User: The target is FAD synthase (ribL) from Halorubrum lacusprofundi: MTRVVAQGTFDLLHPGHVHYLEDAATYGDELHAIVARRTNVTHKPAPILCAEQRRDMVAALTAVDEAHLGHPEDVFVPIQRLDPDVIVLGFDQHHDEADIAAALAERGIDCRVERASGRDPRYEDELLSSGDIVDRILKQRGSDCDGAREGQR

The starting antibody Fv is: VH: EVQLVQSGAEVKKPGESLKISCKGSGYSFTLYWIGWVRQMPGKGLEWMGFIFPADSTTSYSPSFQGQVTISADKSISTAYLQWSSLKASDTAMYYCAKPWQFGDRSPFDYWGQGTLVTVSS VL: DIVMTQSPDSLAVSLGERATINCKSSKSILSSDQNKNYLAWYQQKPGQPPKLLIYWASTLESGVPDRFSGSGSGTDFTLTISSLQAEDVAVYYCQQYYYLPHTFGQGTKVEIK

Computed backbone of the complex, before any changes:
Amino acid sequence: MTRVVAQGTFDLLHPGHVHYLEDAATYGDELHAIVARRTNVTHKPAPILCAEQRRDMVAALTAVDEAHLGHPEDVFVPIQRLDPDVIVLGFDQHHDEADIAAALAERGIDCRVERASGRDPRYEDELLSSGDIVDRILKQRGSDCDGAREGQR
Amino acid sequence: EVQLVQSGAEVKKPGESLKISCKGSGYSFTLYWIGWVRQMPGKGLEWMGFIFPADSTTSYSPSFQGQVTISADKSISTAYLQWSSLKASDTAMYYCAKPWQFGDRSPFDYWGQGTLVTVSS
Amino acid sequence: DIVMTQSPDSLAVSLGERATINCKSSKSILSSDQNKNYLAWYQQKPGQPPKLLIYWASTLESGVPDRFSGSGSGTDFTLTISSLQAEDVAVYYCQQYYYLPHTFGQGTKVEIK
Repeated sequence: MTRVVAQGTFDLLHPGHVHYLEDAATYGDELHAIVARRTNVTHKPAPILCAEQRRDMVAALTAVDEAHLGHPEDVFVPIQRLDPDVIVLGFDQHHDEADIAAALAERGIDCRVERASGRDPRYEDELLSSGDIVDRILKQRGSDCDGAREGQR
Repeated sequence: EVQLVQSGAEVKKPGESLKISCKGSGYSFTLYWIGWVRQMPGKGLEWMGFIFPADSTTSYSPSFQGQVTISADKSISTAYLQWSSLKASDTAMYYCAKPWQFGDRSPFDYWGQGTLVTVSS
Repeated sequence: DIVMTQSPDSLAVSLGERATINCKSSKSILSSDQNKNYLAWYQQKPGQPPKLLIYWASTLESGVPDRFSGSGSGTDFTLTISSLQAEDVAVYYCQQYYYLPHTFGQGTKVEIK
């Protein structure tokens, strides 16, 4: 049975996340998703949702056979535990495939590194990032951005 | 090499607690699952569960879920099997065992010597 | 849980004769994309821990005599001792390690006739 690992923050789920996980699932028989803890989010806003909730939401997706929490210090611990055959990187993840492959080889993990395809918008008003969802919420429901608008006076 | 050394035999009464140990050496303890297997007197082998020491992820057989606790202290390369309240039916030989390869799909190639637990009034 | 059923429960074989033990899985343990059966055989002598003999259904563990062989695929597996020796008197267990929990067969006791 070919085991595939996908990894991401998976904060506010959107169709881009679903596409990534569905594409990753095509590389094997079992898809394991690793939900990142805050380890690699220092240069971005912290996730809105706690890791356990993000893991549970990902686990509910049809494409995902099992979802796991990432390790707080060493992102390779759950990969070592699972010993996958394939790791699929997200379309826009900044990691270099060669660097990831080298790190896996250093740890004795015999694993291919692939990259998922991107997803184009299918609907005129579709949001494909957690940031876009947050921006939409703030524009429509941000009540004391009223203070900011009043400051413009 | 690779060795799994278990704690000594135990004689206990029903209702008592117990924690037995398995110390691994000669390999990278945190990179492999380590499992526990029960053998009741005159009976076969039963897979109880295992733990990944690096992050303490555990998996239990449904028959043992909630009946025992599997834990590890990676700083001393030691796995544990623990009961909060022993029953006479816990009388058995208990083995720890190391998988042949990485990941959770491996047979056991190294076994501890066993720990005999006897629970009687 | 995957049930592993061995037959016979007990087997008496004359020295130098062939011993055959069967193991049946309640569900296929073949990974068709890797072409591997996730089945192991163990030998256990009285007062000793189990010893791994065979993994992936047919691959001998290092140091195991070549009179031991494993065969089968999917749900039906066989351990064969081509010429039984006195030191082969033991209980033999199959184990599947494809699905959690990893389950053992009930064991087959091999004795000299």

Expert: The structures and binding effects here are model predictions, so experiments might show something different.

User: With each chain numbered sequentially, the first mutation is heavy-chain T57Y in CDR-H2, where threonine hydrogen-bonds to and rests against target R81. Is this variant a gain, a loss or neutral for binding?

Expert: A large predicted gain, and it becomes the running best. Y57 still lies against target R81, but now hydrogen-bonds to E66 and touches H68. The longer aromatic side chain probably carries its hydroxyl to a carboxylate that threonine cannot reach.

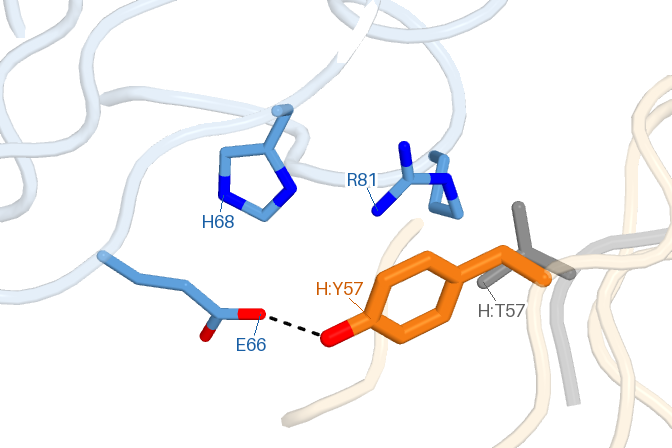
Heavy-chain T57Y, with the old side chain gray, the new one orange, and target E66, H68 and R81 blue. These views use one predicted model apiece and draw its polar contacts as dashes; the discussion ignores those that don't recur across predictions.

User: Heavy-chain Q101H and R105V come together in CDR-H3. Q101 has no steady target contact. R105 touches target M1, hydrogen-bonds to its backbone and forms a salt bridge with D85, close to the like-charged R3. Is this variant worse at binding than the running best?

Expert: Yes, it is predicted to be far worse. The antibody has no reliable placement, so new contacts cannot be read. Losing the arginine's polar links is a plausible cause, though this pair doesn't separate the mutations.

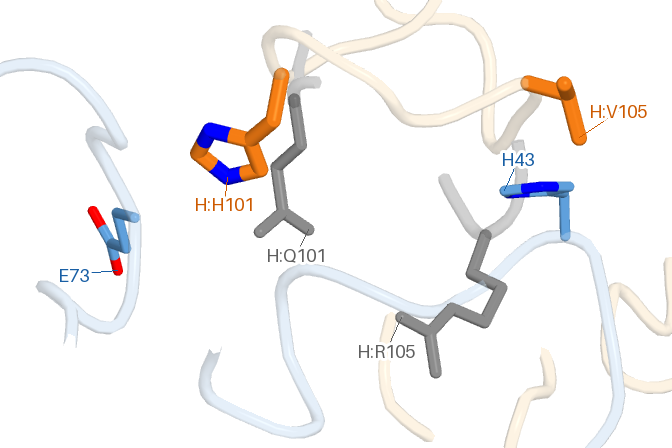
Heavy-chain Q101H and R105V with target H43 and E73, the old binder overlaid on the new pose.

User: Heavy-chain Y57E replaces the tyrosine contacting target E66, H68 and R81. Does it reduce affinity?

Expert: Yes, predicted affinity falls sharply, and the binding arrangement becomes uncertain. Glutamate removes the ring and would put a negative charge near target E66, which probably repels it.

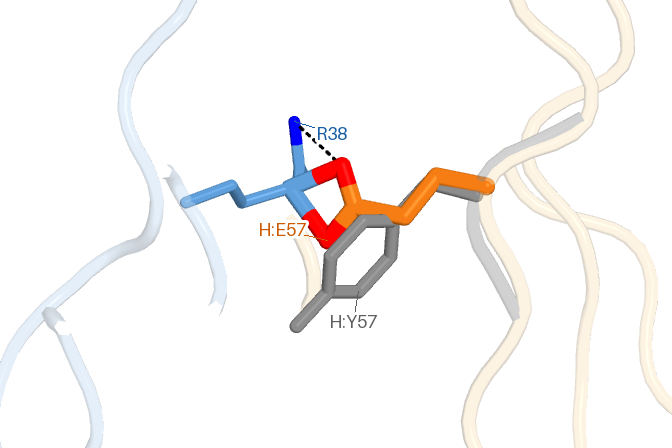
Heavy-chain Y57E with target R38, the old binder overlaid on the new pose.

User: Heavy-chain Y57Q changes that same tyrosine, while F102T replaces a CDR-H3 ring lying against target Q80, D83 and G108. Do they make a better binder?

Expert: No, a far worse one in the predictions, with no dependable docking. Two aromatic rings give way to smaller polar groups, which probably strips out packing surface. How much each mutation costs is unclear.

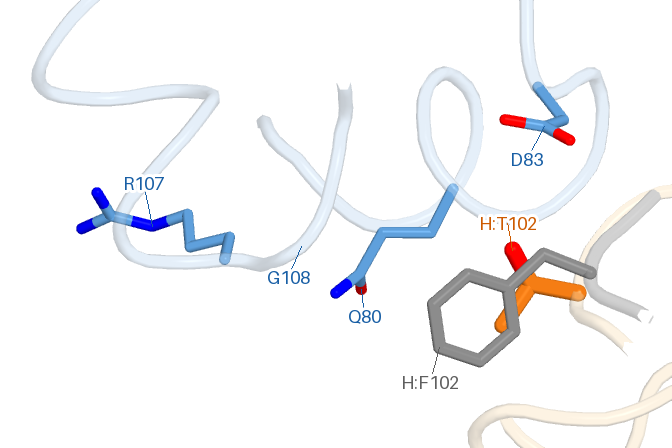
Heavy-chain F102T with target Q80, D83, R107 and G108.

User: Heavy-chain R105H alone replaces the arginine linked to target M1 and D85. Is this version a better binder than the running best?

Expert: No, it is expected to be much poorer, and its position on the target is unresolved. Histidine is shorter and mostly uncharged, so it probably cannot sustain the salt bridge to target D85. The earlier valine also lacks that reach and charge.

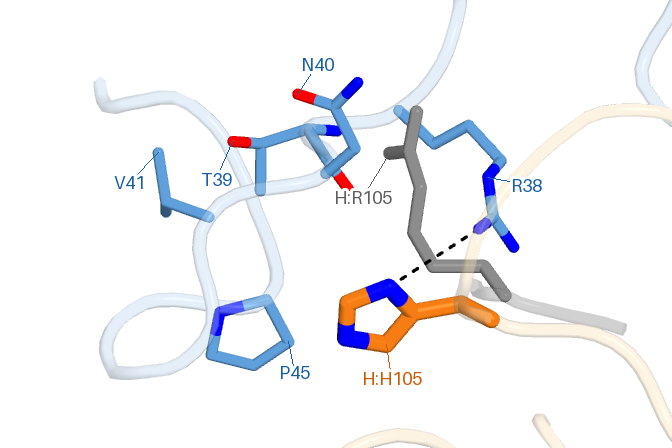
Heavy-chain R105H with target R38, T39, N40, V41 and P45, the old binder overlaid on the new pose.

User: In CDR-H3, heavy-chain Q101G changes the glutamine with no steady partner, and D104E changes an aspartate salt-bridged to target R3. Gain, loss or neutral?

Expert: A predicted loss, so T57Y alone remains the running best. E104 keeps the bridge and G101 finds no steady partner, while heavy-chain Y57 loses contact with target H68. Glycine may loosen the loop, or the longer acid may shift it, but the contacts don't settle this.

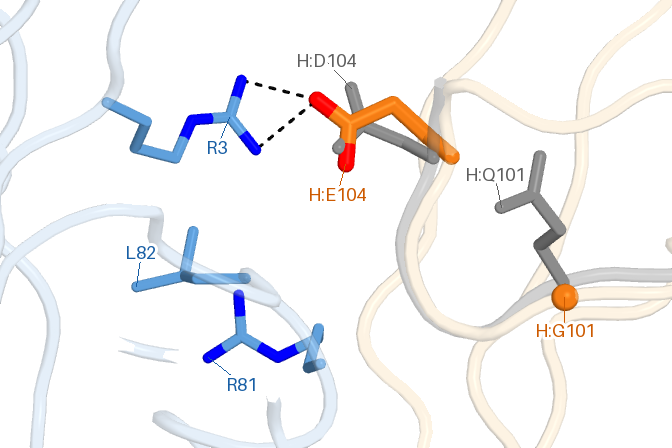
Heavy-chain Q101G and D104E with target R3, R81 and L82.

User: Heavy-chain S59R in CDR-H2 and Q101R in CDR-H3 both replace residues without steady target contacts. Is this variant worse at binding than the running best?

Expert: No, it is predicted to be slightly better, and both mutations carry forward. R59 forms a salt bridge with target E66, and R101 with target D83, although heavy-chain Y57 loses its contact with target H68. Pairing long positive side chains with these acids probably helps, but neither mutation can take the credit alone.

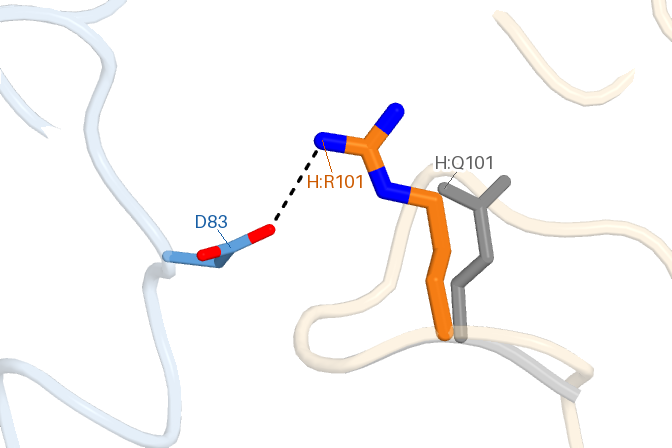
Heavy-chain Q101R with target D83.

User: Heavy-chain D55H replaces a CDR-H2 aspartate that touches target V77 and forms a salt bridge with R81. Alongside it, heavy-chain R101Q removes the arginine paired with target D83. Do they reduce affinity?

Expert: Yes, computed affinity drops steeply, and no trustworthy pose emerges. Both salt bridges are presumably lost. Since earlier designs dock with heavy-chain Q101, D55H is the likelier culprit, though it isn't isolated here.

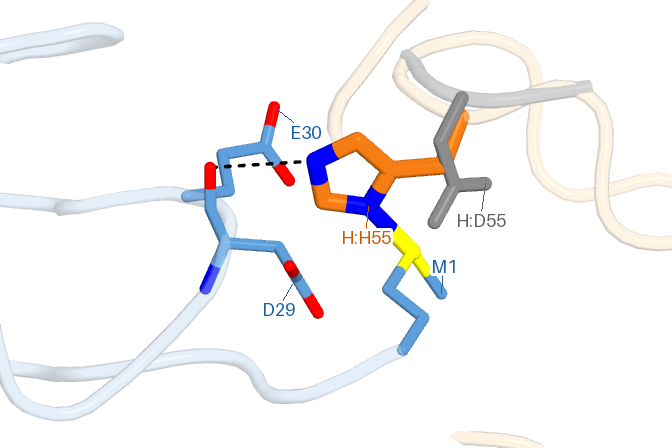
Heavy-chain D55H with target M1, D29 and E30, the old binder overlaid on the new pose.

User: Heavy-chain S106F replaces a CDR-H3 serine with no consistent target contact. Does it make a better binder?

Expert: No, the predictions suggest it is probably worse, and it isn't kept. F106 rests against target D83, and heavy-chain R101 gains a hydrogen bond to the target's G108 backbone. However, heavy-chain L31 and F52 lose contact with target Q80, and light-chain D33 loses its hydrogen bond to target T2. Fitting the ring in may cost more than it returns.

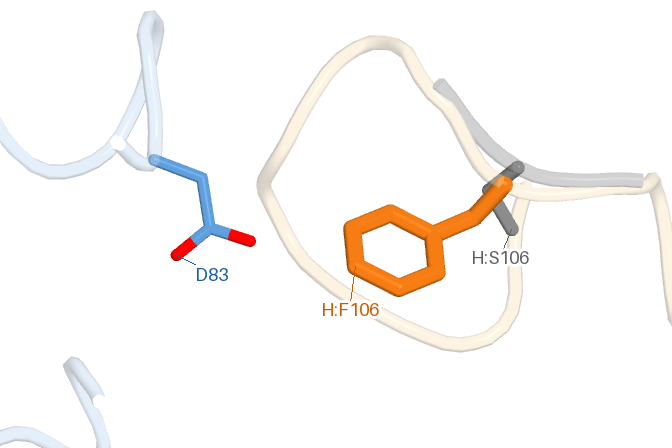
Heavy-chain S106F with target D83.

User: Heavy-chain L31R replaces a CDR-H1 leucine that leans on target Q80. Is this version a better binder than the running best?

Expert: No, it is probably poorer as modelled, so L31 stays. R31 still touches target Q80 and adds a hydrogen bond to the R107 backbone. Other heavy-chain contacts appear, while light-chain D33 loses its bond to target T2. These contacts don't clearly explain the result.

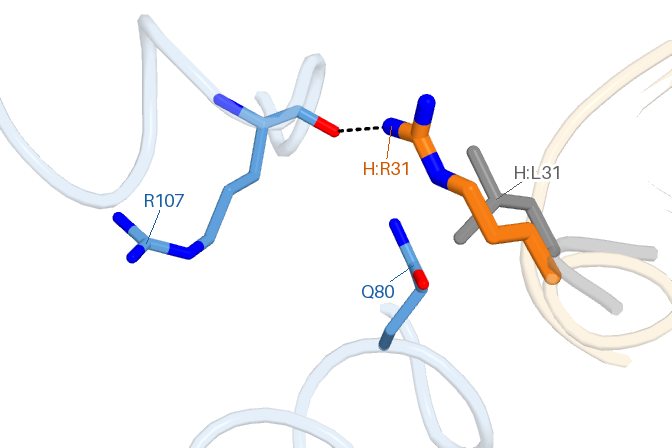
Heavy-chain L31R with target Q80 and R107.

User: Heavy-chain S106Y changes the CDR-H3 serine that has no steady partner. Is that a gain, a loss or neutral?

Expert: A predicted gain, making it the running best. Y106 both lies against and hydrogen-bonds to target D83, and heavy-chain F102 now reaches target I109. As with phenylalanine, heavy-chain R101 bonds to the target's G108 backbone and heavy-chain L31 leaves target Q80. The hydroxyl probably makes the difference, giving the target's carboxylate a polar partner that a bare ring cannot offer.

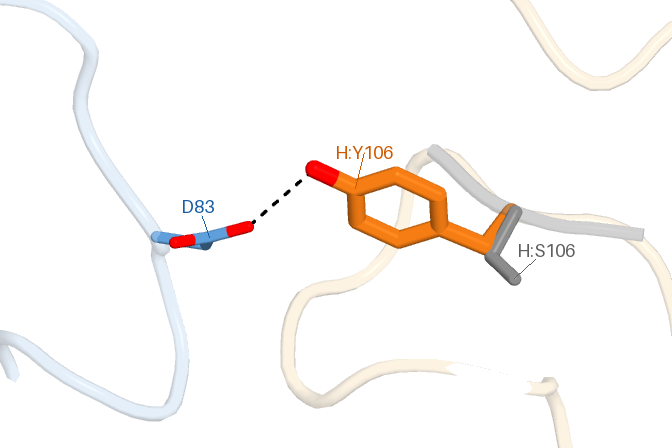
Heavy-chain S106Y with target D83.

User: Heavy-chain G103T changes a CDR-H3 glycine that only grazes target Q80, R81, L82 and D83. Is this variant worse at binding than the running best?

Expert: Yes, far worse by prediction. T103 touches and hydrogen-bonds to target D83, but heavy-chain W33 loses its bond to the target's R81 backbone, and heavy-chain F52 comes off target V77 and Q80. A branched side chain here probably crowds the interface or reshapes the loop.

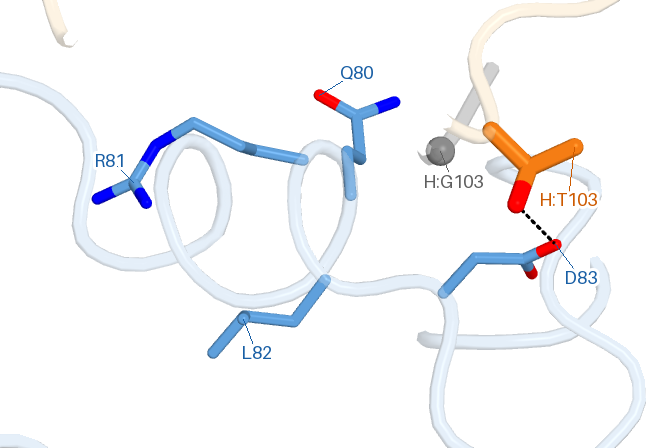
Heavy-chain G103T with target Q80, R81, L82 and D83.

User: Heavy-chain D55W replaces the aspartate that sits against target V77 and R81 and pairs with the latter's charge. Does it reduce affinity?

Expert: Yes, modelled affinity falls a long way. W55 lies along target L69, G70, H71 and P72 instead. Heavy-chain F52 and A54 lose target V77, and F52 also loses target Q80. The bulky ring seems to displace its neighbours while giving up the salt bridge, which fits a need for a small acid here, as does the D55H variant.

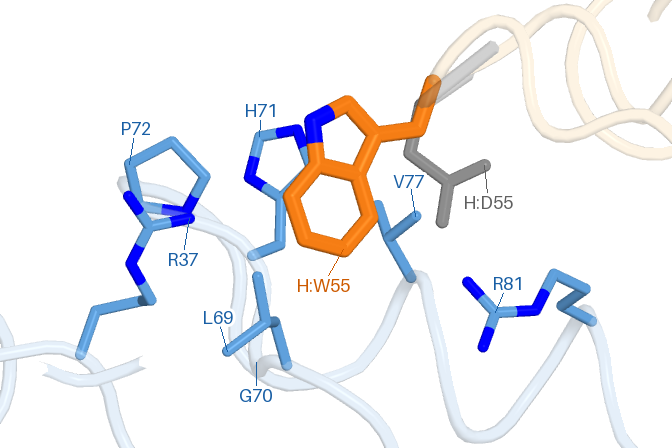
Heavy-chain D55W with target R37, L69, G70, H71, P72, V77 and R81.

User: Heavy-chain W33F changes a CDR-H1 tryptophan that rests on target R81 and hydrogen-bonds to its backbone. With it, heavy-chain D104Y replaces the aspartate paired with target R3. Do they make a better binder?

Expert: No, a much worse one is predicted. F33 still touches target R81 but has no ring NH to bond with its backbone, and Y104 offers target R3 a hydrogen bond in place of a salt bridge. Heavy-chain F52 and F102 also lose packing against target Q80. Either mutation, or both, could be responsible.

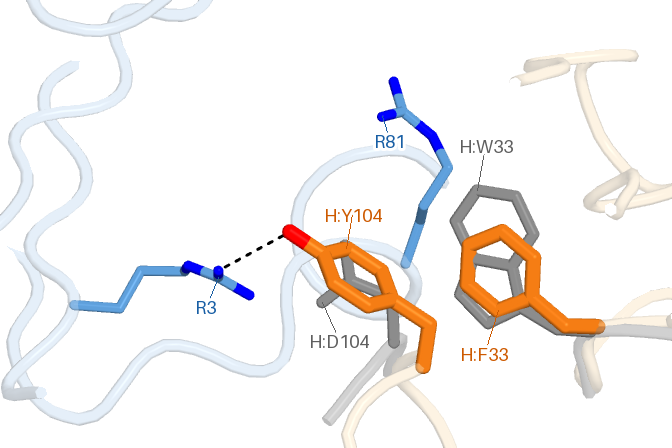
Heavy-chain W33F and D104Y with target R3 and R81.

User: Which design is best overall?

Expert: The one carrying heavy-chain T57Y, S59R, Q101R and S106Y. It is predicted to bind far better than the start, with a confidently modelled interface: VH: EVQLVQSGAEVKKPGESLKISCKGSGYSFTLYWIGWVRQMPGKGLEWMGFIFPADSYTRYSPSFQGQVTISADKSISTAYLQWSSLKASDTAMYYCAKPWRFGDRYPFDYWGQGTLVTVSS VL: DIVMTQSPDSLAVSLGERATINCKSSKSILSSDQNKNYLAWYQQKPGQPPKLLIYWASTLESGVPDRFSGSGSGTDFTLTISSLQAEDVAVYYCQQYYYLPHTFGQGTKVEIK

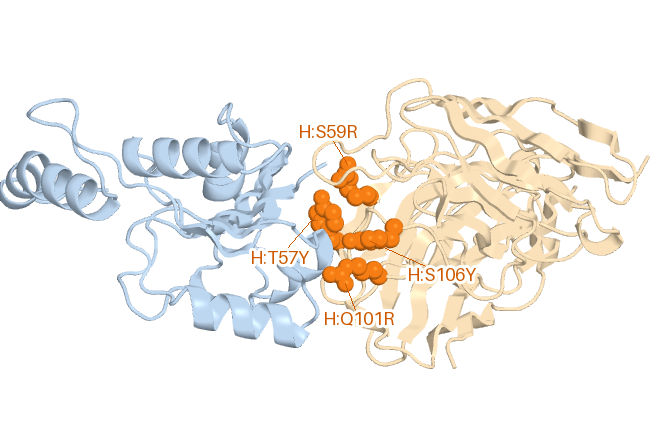
The final complex, with the target pale blue, the binder pale orange, and side chains that differ from the start as orange spheres.

User: What does this target want from a binder?

Expert: The predictions favor aromatic packing around the target's V77, Q80 and R81 helix and the nearby loops, supplied by heavy-chain W33, F52 and F102. Target E66 and D83 each suit a tyrosine plus an arginine: heavy-chain Y57 and R59 for the first, Y106 and R101 for the second. The support is stronger for the tyrosines, since the arginines bring only a slight joint gain.

They also favor matched charges elsewhere, with heavy-chain D55 facing target R81, heavy-chain D104 facing target R3, and heavy-chain R105 reaching target D85. Light-chain S31, D33, Y98 and Y99 contact the target's N-terminus, though no variant probes them.

The predictions argue against an acid at heavy-chain 57, added bulk at 55 or 103, a shorter neutral residue at 105, and probably a ring without a hydroxyl at 106. They generally disfavor new contacts that cost heavy-chain W33 or F52 their hold on the target's helix.